A minibinder for Bacillus cereus ribosomal protein bL21

Our target is the large ribosomal subunit protein bL21: MYAIIETGGKQIKVEAGQAIYIEKLDVEAGETVTFDKVLFVGGENVKVGSPVVEGATVTAKVEKQGRAKKIIVFKYKAKKNNRKKQGHRQPYTKLVVEAINA

We start from this 76-residue minibinder: GPLSIAFLRRRIRAAYRIQEEFRKQDRKMIREVAKSGDEEDEEFLVVFLKENKEFIEEISVVIMRLKRELAEALRQ

Modelled complex:
Amino acid sequence: MYAIIETGGKQIKVEAGQAIYIEKLDVEAGETVTFDKVLFVGGENVKVGSPVVEGATVTAKVEKQGRAKKIIVFKYKAKKNNRKKQGHRQPYTKLVVEAINA
Amino acid sequence: GPLSIAFLRRRIRAAYRIQEEFRKQDRKMIREVAKSGDEEDEEFLVVFLKENKEFIEEISVVIMRLKRELAEALRQ
């Protein structure tokens, strides 16, 4: 089972146990984040949102805050115009997906 | 039923929008990697495009199922 969520203006495919990198959130390592903008749930019981799948959520545990090359963060934020200056490293939040509740 | 038709049309449109947003992300990533010229970024691009193509194809299967359901609902 997987979900497609919207966060930071970007679509991200997620699966339980997967590490994901998103635009920085103001959270601490060990906190649980809940994503409620679920656009699609795939797998055995497919659900398509219009535009969101009502009642569906994705929970994830914050692993760390950090900075990485824009390519690593690109899935969640397509800001790369700063590569010509000093903007080659982007702030991000690393999460591990715990559950897709659909 | 008439409610089924409205729901099916909305779901089909939403699924197409999801695919288009992935295609937009692909085009943007291609431009970003082309500007960088970094071999590591090119290797990432190959994986990125492959994964998105797989998702677009999975969503296409769902769209075709919904279209078949819509066609059946319209025949009643």

Two binder helices lie across the target's strands, where Ile4, Leu39, Phe40, Val46 and Val48 offer a hydrophobic surface beside Tyr2, Gln11 and Lys13. The binder also reaches target Ile71 and Phe74, in a lysine-rich stretch. All structures and binding effects here are computed and would need experimental confirmation.

Every mutation is in the binder, and each mutant is built on the best design so far, the baseline.

1. Versus the baseline, I18N+F22L+Q25H+F48D is predicted to bind far worse. In the binder's first helix, Ile18 originally rests on target Leu39 and Phe40, and Phe22 on target Ile4. The mutant cannot be placed reliably. A polar asparagine may suit that greasy patch poorly, but we cannot separate the four mutations.

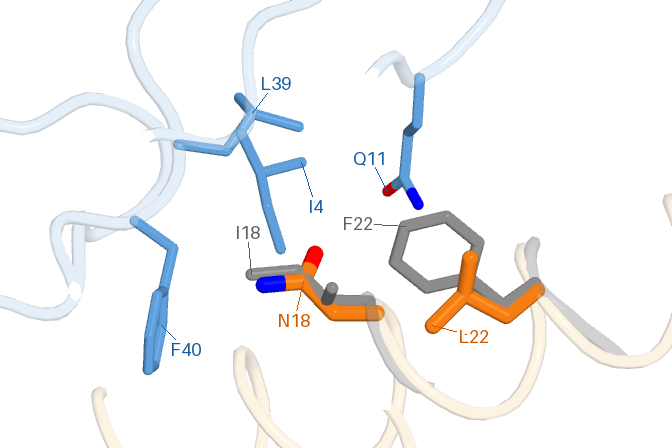
I18N and F22L laid onto the baseline pose, with old side chains gray, new ones orange, and target Ile4, Gln11, Leu39 and Phe40 blue. Each close-up shows one of several predicted models, with close polar atoms joined by dashes; the discussion ignores those that don't recur across predictions.

2. Computed for I18V: much weaker binding to the target. Besides its packing, binder Ile18 makes a backbone hydrogen bond to target Gln11. Valine is just one carbon smaller, yet no dependable complex emerges, suggesting that this position needs enough reach to meet the patch.

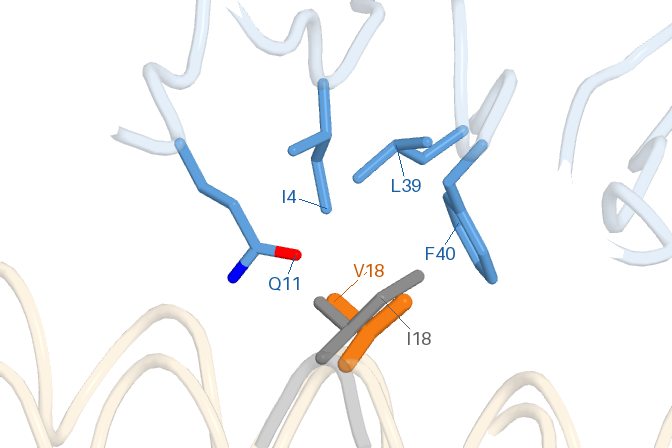
I18V beside target Ile4, Gln11, Leu39 and Phe40.

3. With I18F, predicted binding worsens sharply. Phenylalanine is hydrophobic and longer than isoleucine, but the binder's placement is again uncertain. Perhaps a rigid ring fits badly against target Leu39 and Phe40. We keep isoleucine.

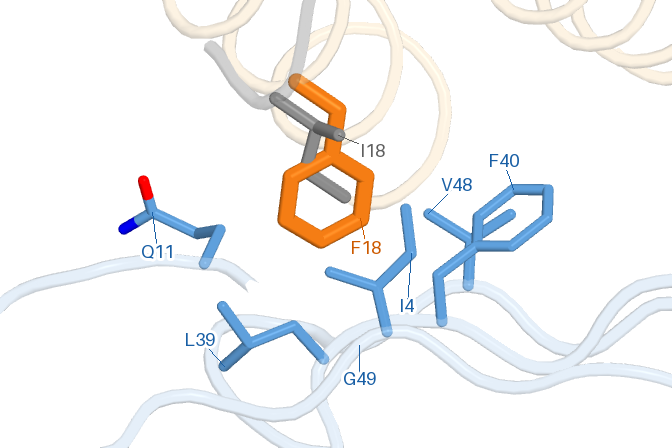
I18F among target Ile4, Gln11, Leu39, Phe40 and Val48.

4. As a result of K35Q, predicted affinity is essentially neither gained nor lost. Neither side chain holds a lasting contact with the target. Elsewhere, binder Met29 meets target Ile71 and binder Glu32 pairs with target Lys70, without evident benefit. The baseline stands.

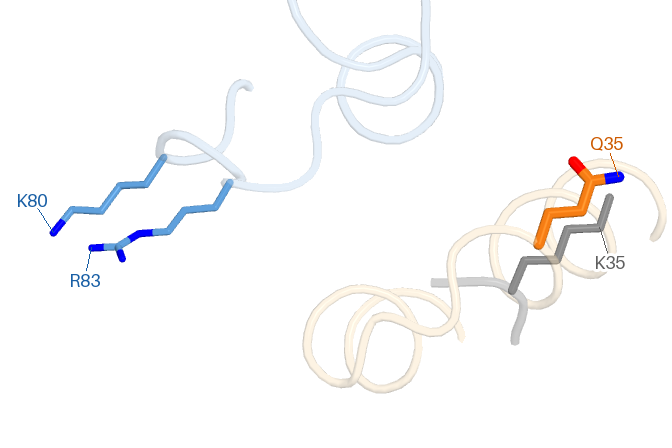
K35Q with target Lys80 and Arg83.

5. Versus the baseline, F48Q is predicted to bind far better. On the binder's second helix, Phe48 leans on target Phe74, whereas glutamine lies against target Lys75. A polar side chain may suit this charged neighborhood, though the contacts hardly explain so large a gain, and binder Ile18 even loses its hydrogen bond. This mutant becomes the baseline.

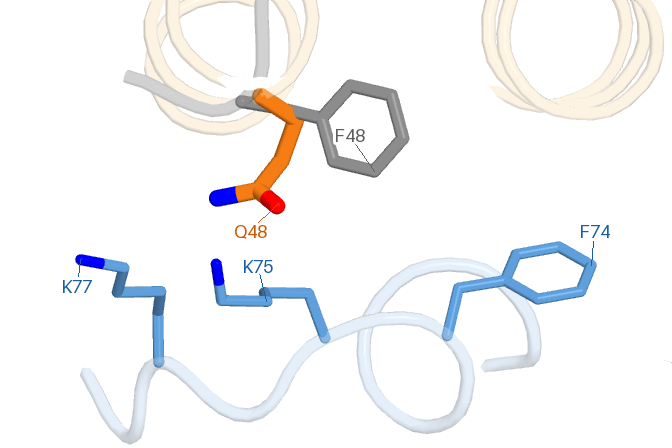
F48Q with target Phe74, Lys75 and Lys77.

6. Computed for I18Y: much weaker binding. Isoleucine's packing against target Leu39 and Phe40 gives way to no trustworthy arrangement. As with phenylalanine, we can infer that an aromatic ring is awkward here.

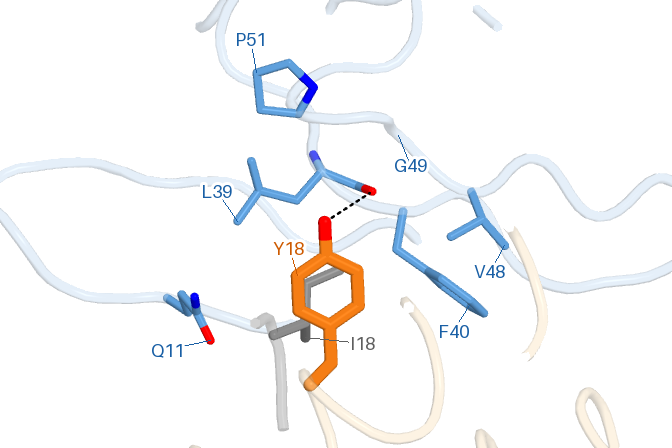
I18Y among target Gln11, Leu39, Phe40, Val48 and Pro51.

7. For A15L+I18M+K28E+F55I, the prediction is that binding improves. Binder Ala15 only grazes target Val48, while leucine covers both it and Phe40. Binder Met18 keeps isoleucine's partners, adds target Ile4 and restores the backbone hydrogen bond to Gln11, plausibly because a flexible chain fits where rings cannot. Binder Lys28 sits near the like charges of target Lys10 and Lys70; glutamate instead forms a salt bridge with Lys10. Binder Ile55 retains target Lys13 but gives up Tyr2 and Ile4. The binder also shifts, and no single mutation can take the credit. All four join the baseline.

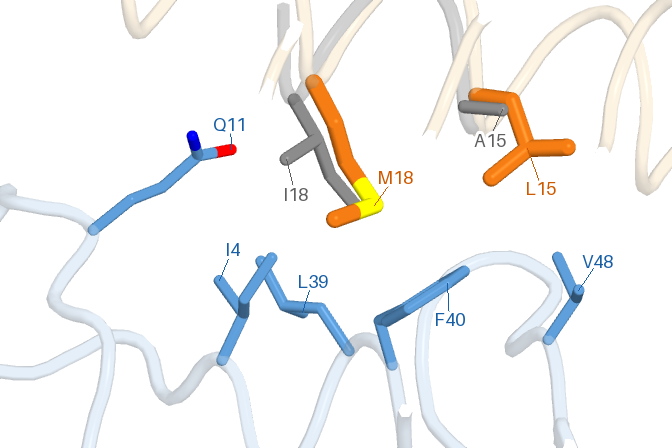
I18M and A15L with target Ile4, Gln11, Leu39, Phe40 and Val48.

8. As a result of M29D+D41N+L45G+E51D, predicted affinity falls. Binder positions 41 and 51 lose their salt bridges to target Lys69 and Lys75: asparagine lacks the charge, and aspartate may lack the reach. In the shifted complex, binder Asp29 gains a bridge to target Lys10, apparently too little compensation. Glycine may also loosen the second helix.

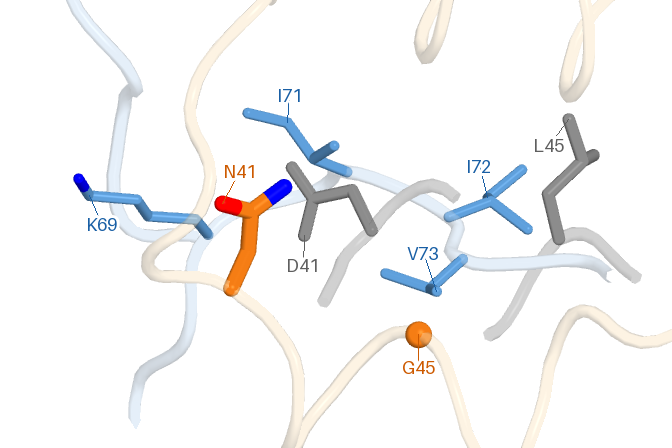
D41N and L45G near target Lys69, Ile71, Ile72 and Val73, with the old binder laid onto the new pose.

9. Versus the baseline, E40Q+D41W+F44I+V62W is expected to bind about equally well. Binder Trp41 trades the bridge to target Lys69 for broad packing that includes Ile72 and Tyr76, and binder Gln40 hydrogen-bonds to the backbone of target Lys79. As the binder moves, its position 44 leaves target Ile71 and Ile72 for Tyr76, and its position 62 loses target Phe40. Gains and losses seem to cancel, so nothing carries forward.

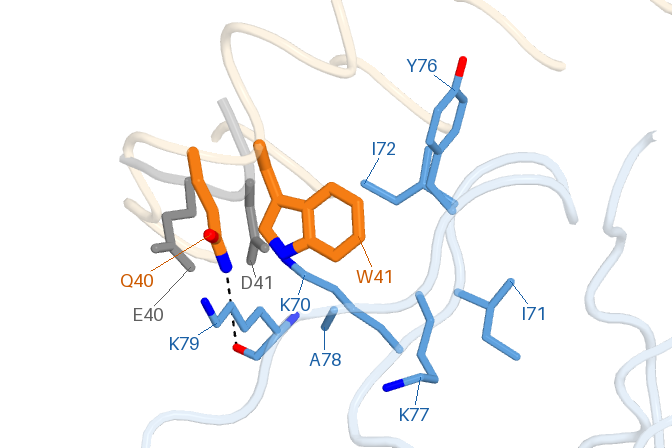
D41W and E40Q with target Lys70 to Ile72 and Tyr76 to Lys79.

10. Computed for R11F+M18W+E40Y+D41E: much weaker binding. Binder Arg11 hydrogen-bonds to target Ser50 and the backbone of Val48, which a phenylalanine side chain cannot do. Tryptophan also puts another ring at binder position 18. Both are suspects, but we have no reliable structure to inspect.

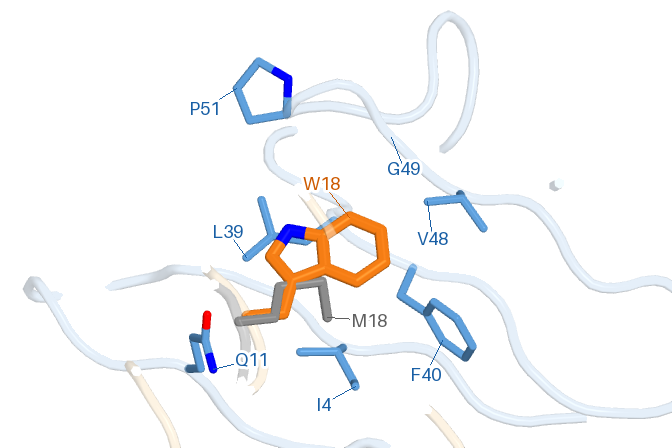
M18W laid onto the baseline pose among target Ile4, Gln11, Leu39, Phe40 and Val48.

11. With R10E+E32R+F44G+Q48F, predicted binding roughly holds. Binder Arg32 forfeits the bridge to target Lys70 and approaches the like charge of Lys10, while binder position 10 stays peripheral. Glycine removes binder Phe44's packing on target Ile71 and Ile72, but binder Arg32 and Phe48 now meet those residues. So phenylalanine at 48 is tolerable in this setting, perhaps by replacing the missing ring. The baseline stays.

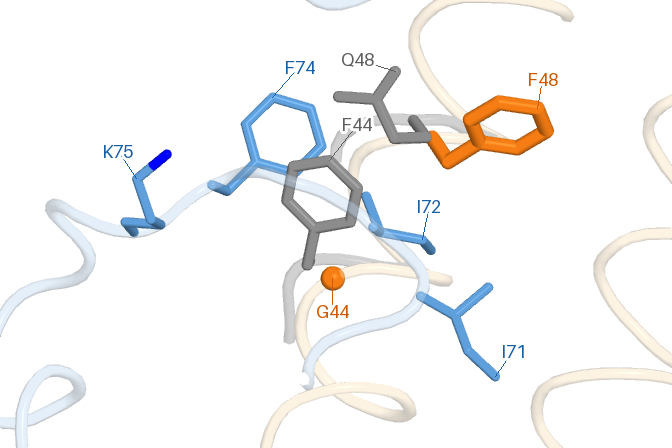
F44G and Q48F with target Ile71, Ile72, Phe74 and Lys75.

12. As a result of L15A+E32A+Q48G+E51A, modelled affinity drops. Every side chain shrinks, and the binder shifts. Its position 15 withdraws from target Phe40 and only brushes Val48, while the salt bridges to target Lys70 and Lys75 disappear. Lost packing and lost charge pairing may both contribute.

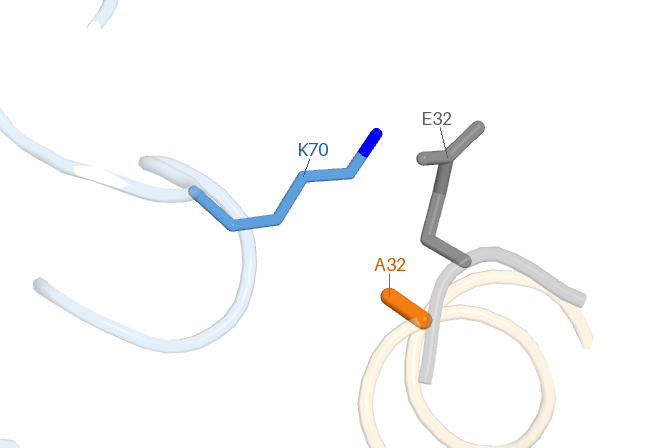
E32A with target Lys70.

13. Versus the baseline, R11P+A14L+E21K+F22L is predicted to bind far worse. Binder Pro11 still touches target Val48, but lacks arginine's hydrogen bonds and may distort the helix. Binder Leu22 loses phenylalanine's contact with target Ile4. New contacts, from binder Leu14 to target Ser50 and binder Lys21 to target Glu6, evidently do not make up the difference.

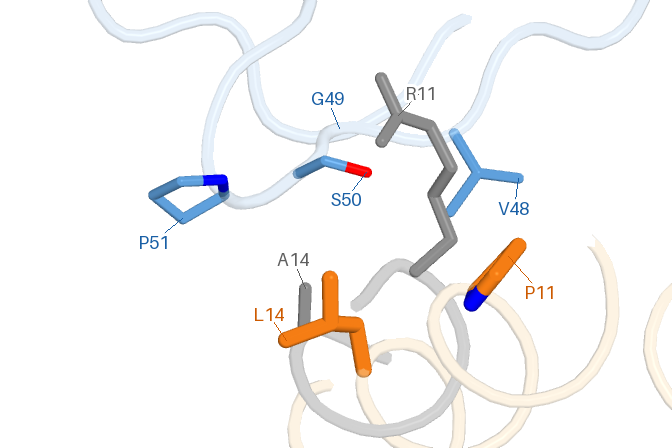
R11P and A14L with target Val48, Gly49, Ser50 and Pro51.

14. Computed for R10T: essentially unaltered binding. Arginine skims target Ser50, and threonine settles against it. That extra contact at the rim appears to be worth little, and we keep arginine.

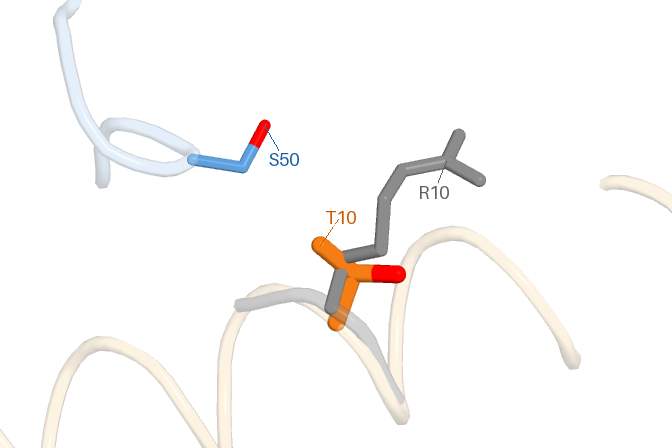
R10T with target Ser50.

15. For R10N+R11L+A14Y+I55D, predicted binding worsens greatly. No convincing complex forms, so we can only infer why. Leucine cannot supply binder Arg11's side-chain hydrogen bonds, tyrosine may crowd target Gly49 and Ser50, and aspartate removes a hydrophobic contact with target Lys13.

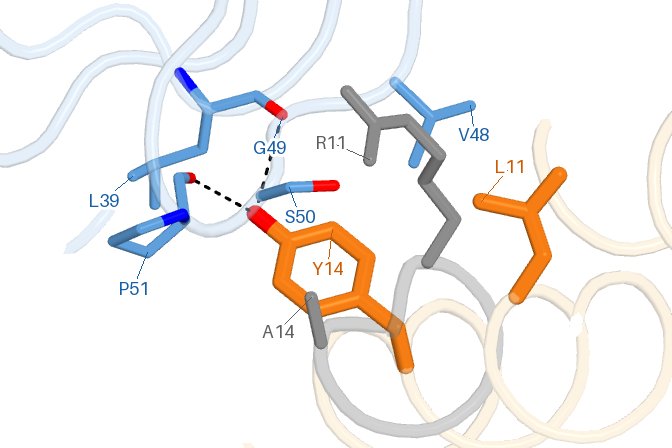
A14Y and R11L with target Leu39 and Val48 to Pro51.

16. As a result of R11W+E21D+Q25M+E58Q, much predicted affinity is lost. Binder Trp11 still lies on target Val48, and binder Gln58 on target Tyr2, but both positions lose their hydrogen bonds. Binder Met25 loses glutamine's bond to the backbone of target Gln11, which binder Asp21 scarcely reaches. The binder shifts, and the remaining packing seems a poor substitute for those polar links.

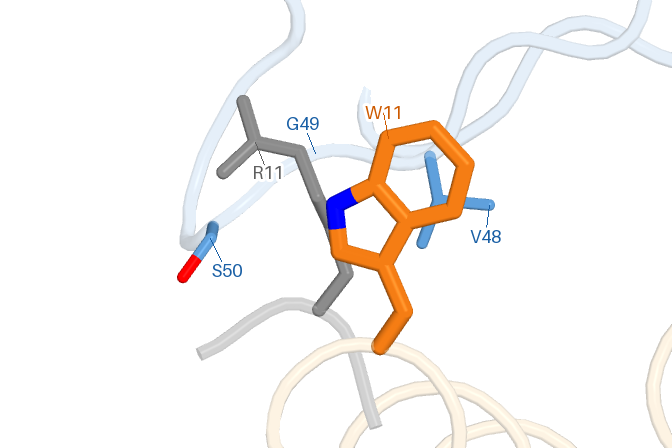
R11W with target Val48, Gly49 and Ser50.

The best design overall is mutant 7, carrying A15L+I18M+K28E+F48Q+F55I. Its interface is confidently modelled, and it is predicted to bind far better than the start.

Here is its sequence: GPLSIAFLRRRIRALYRMQEEFRKQDREMIREVAKSGDEEDEEFLVVQLKENKEIIEEISVVIMRLKRELAEALRQ

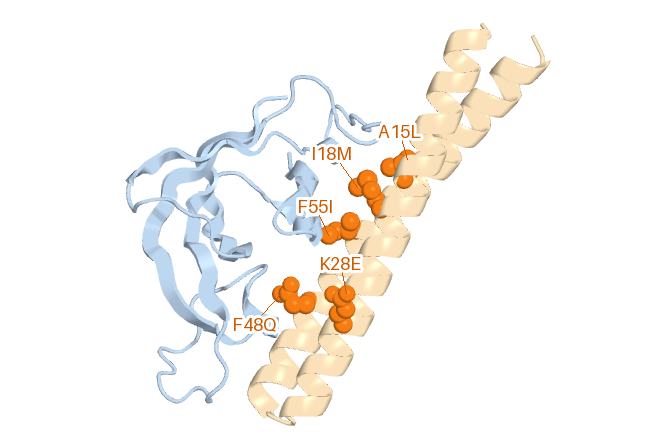
The whole final complex, with the target pale blue, the binder pale orange and side chains that differ from the start as orange spheres.

So what does this target want? The predictions favor a hydrophobic center on the binder's first helix, with Leu15, Met18 and Phe22 covering target Ile4, Leu39, Phe40 and Val48. Position 18 gives the clearest lesson: methionine or isoleucine serves, while valine and aromatic rings fare badly. On the second helix, Gln48 is strongly favored over phenylalanine in the starting context.

Around that center, they favor hydrogen bonds from binder Arg11, Gln25 and Glu58, and acidic side chains at 28, 32, 41 and 51 facing the target's lysines. That evidence comes from combined mutations, and the bridges at 32 and 41 can be traded when other packing appears. Binder positions 10 and 35 tolerate the single changes tried. The predictions argue against replacing Arg11 with a hydrophobic residue, putting proline in the first helix, or stripping the second helix's salt bridges together.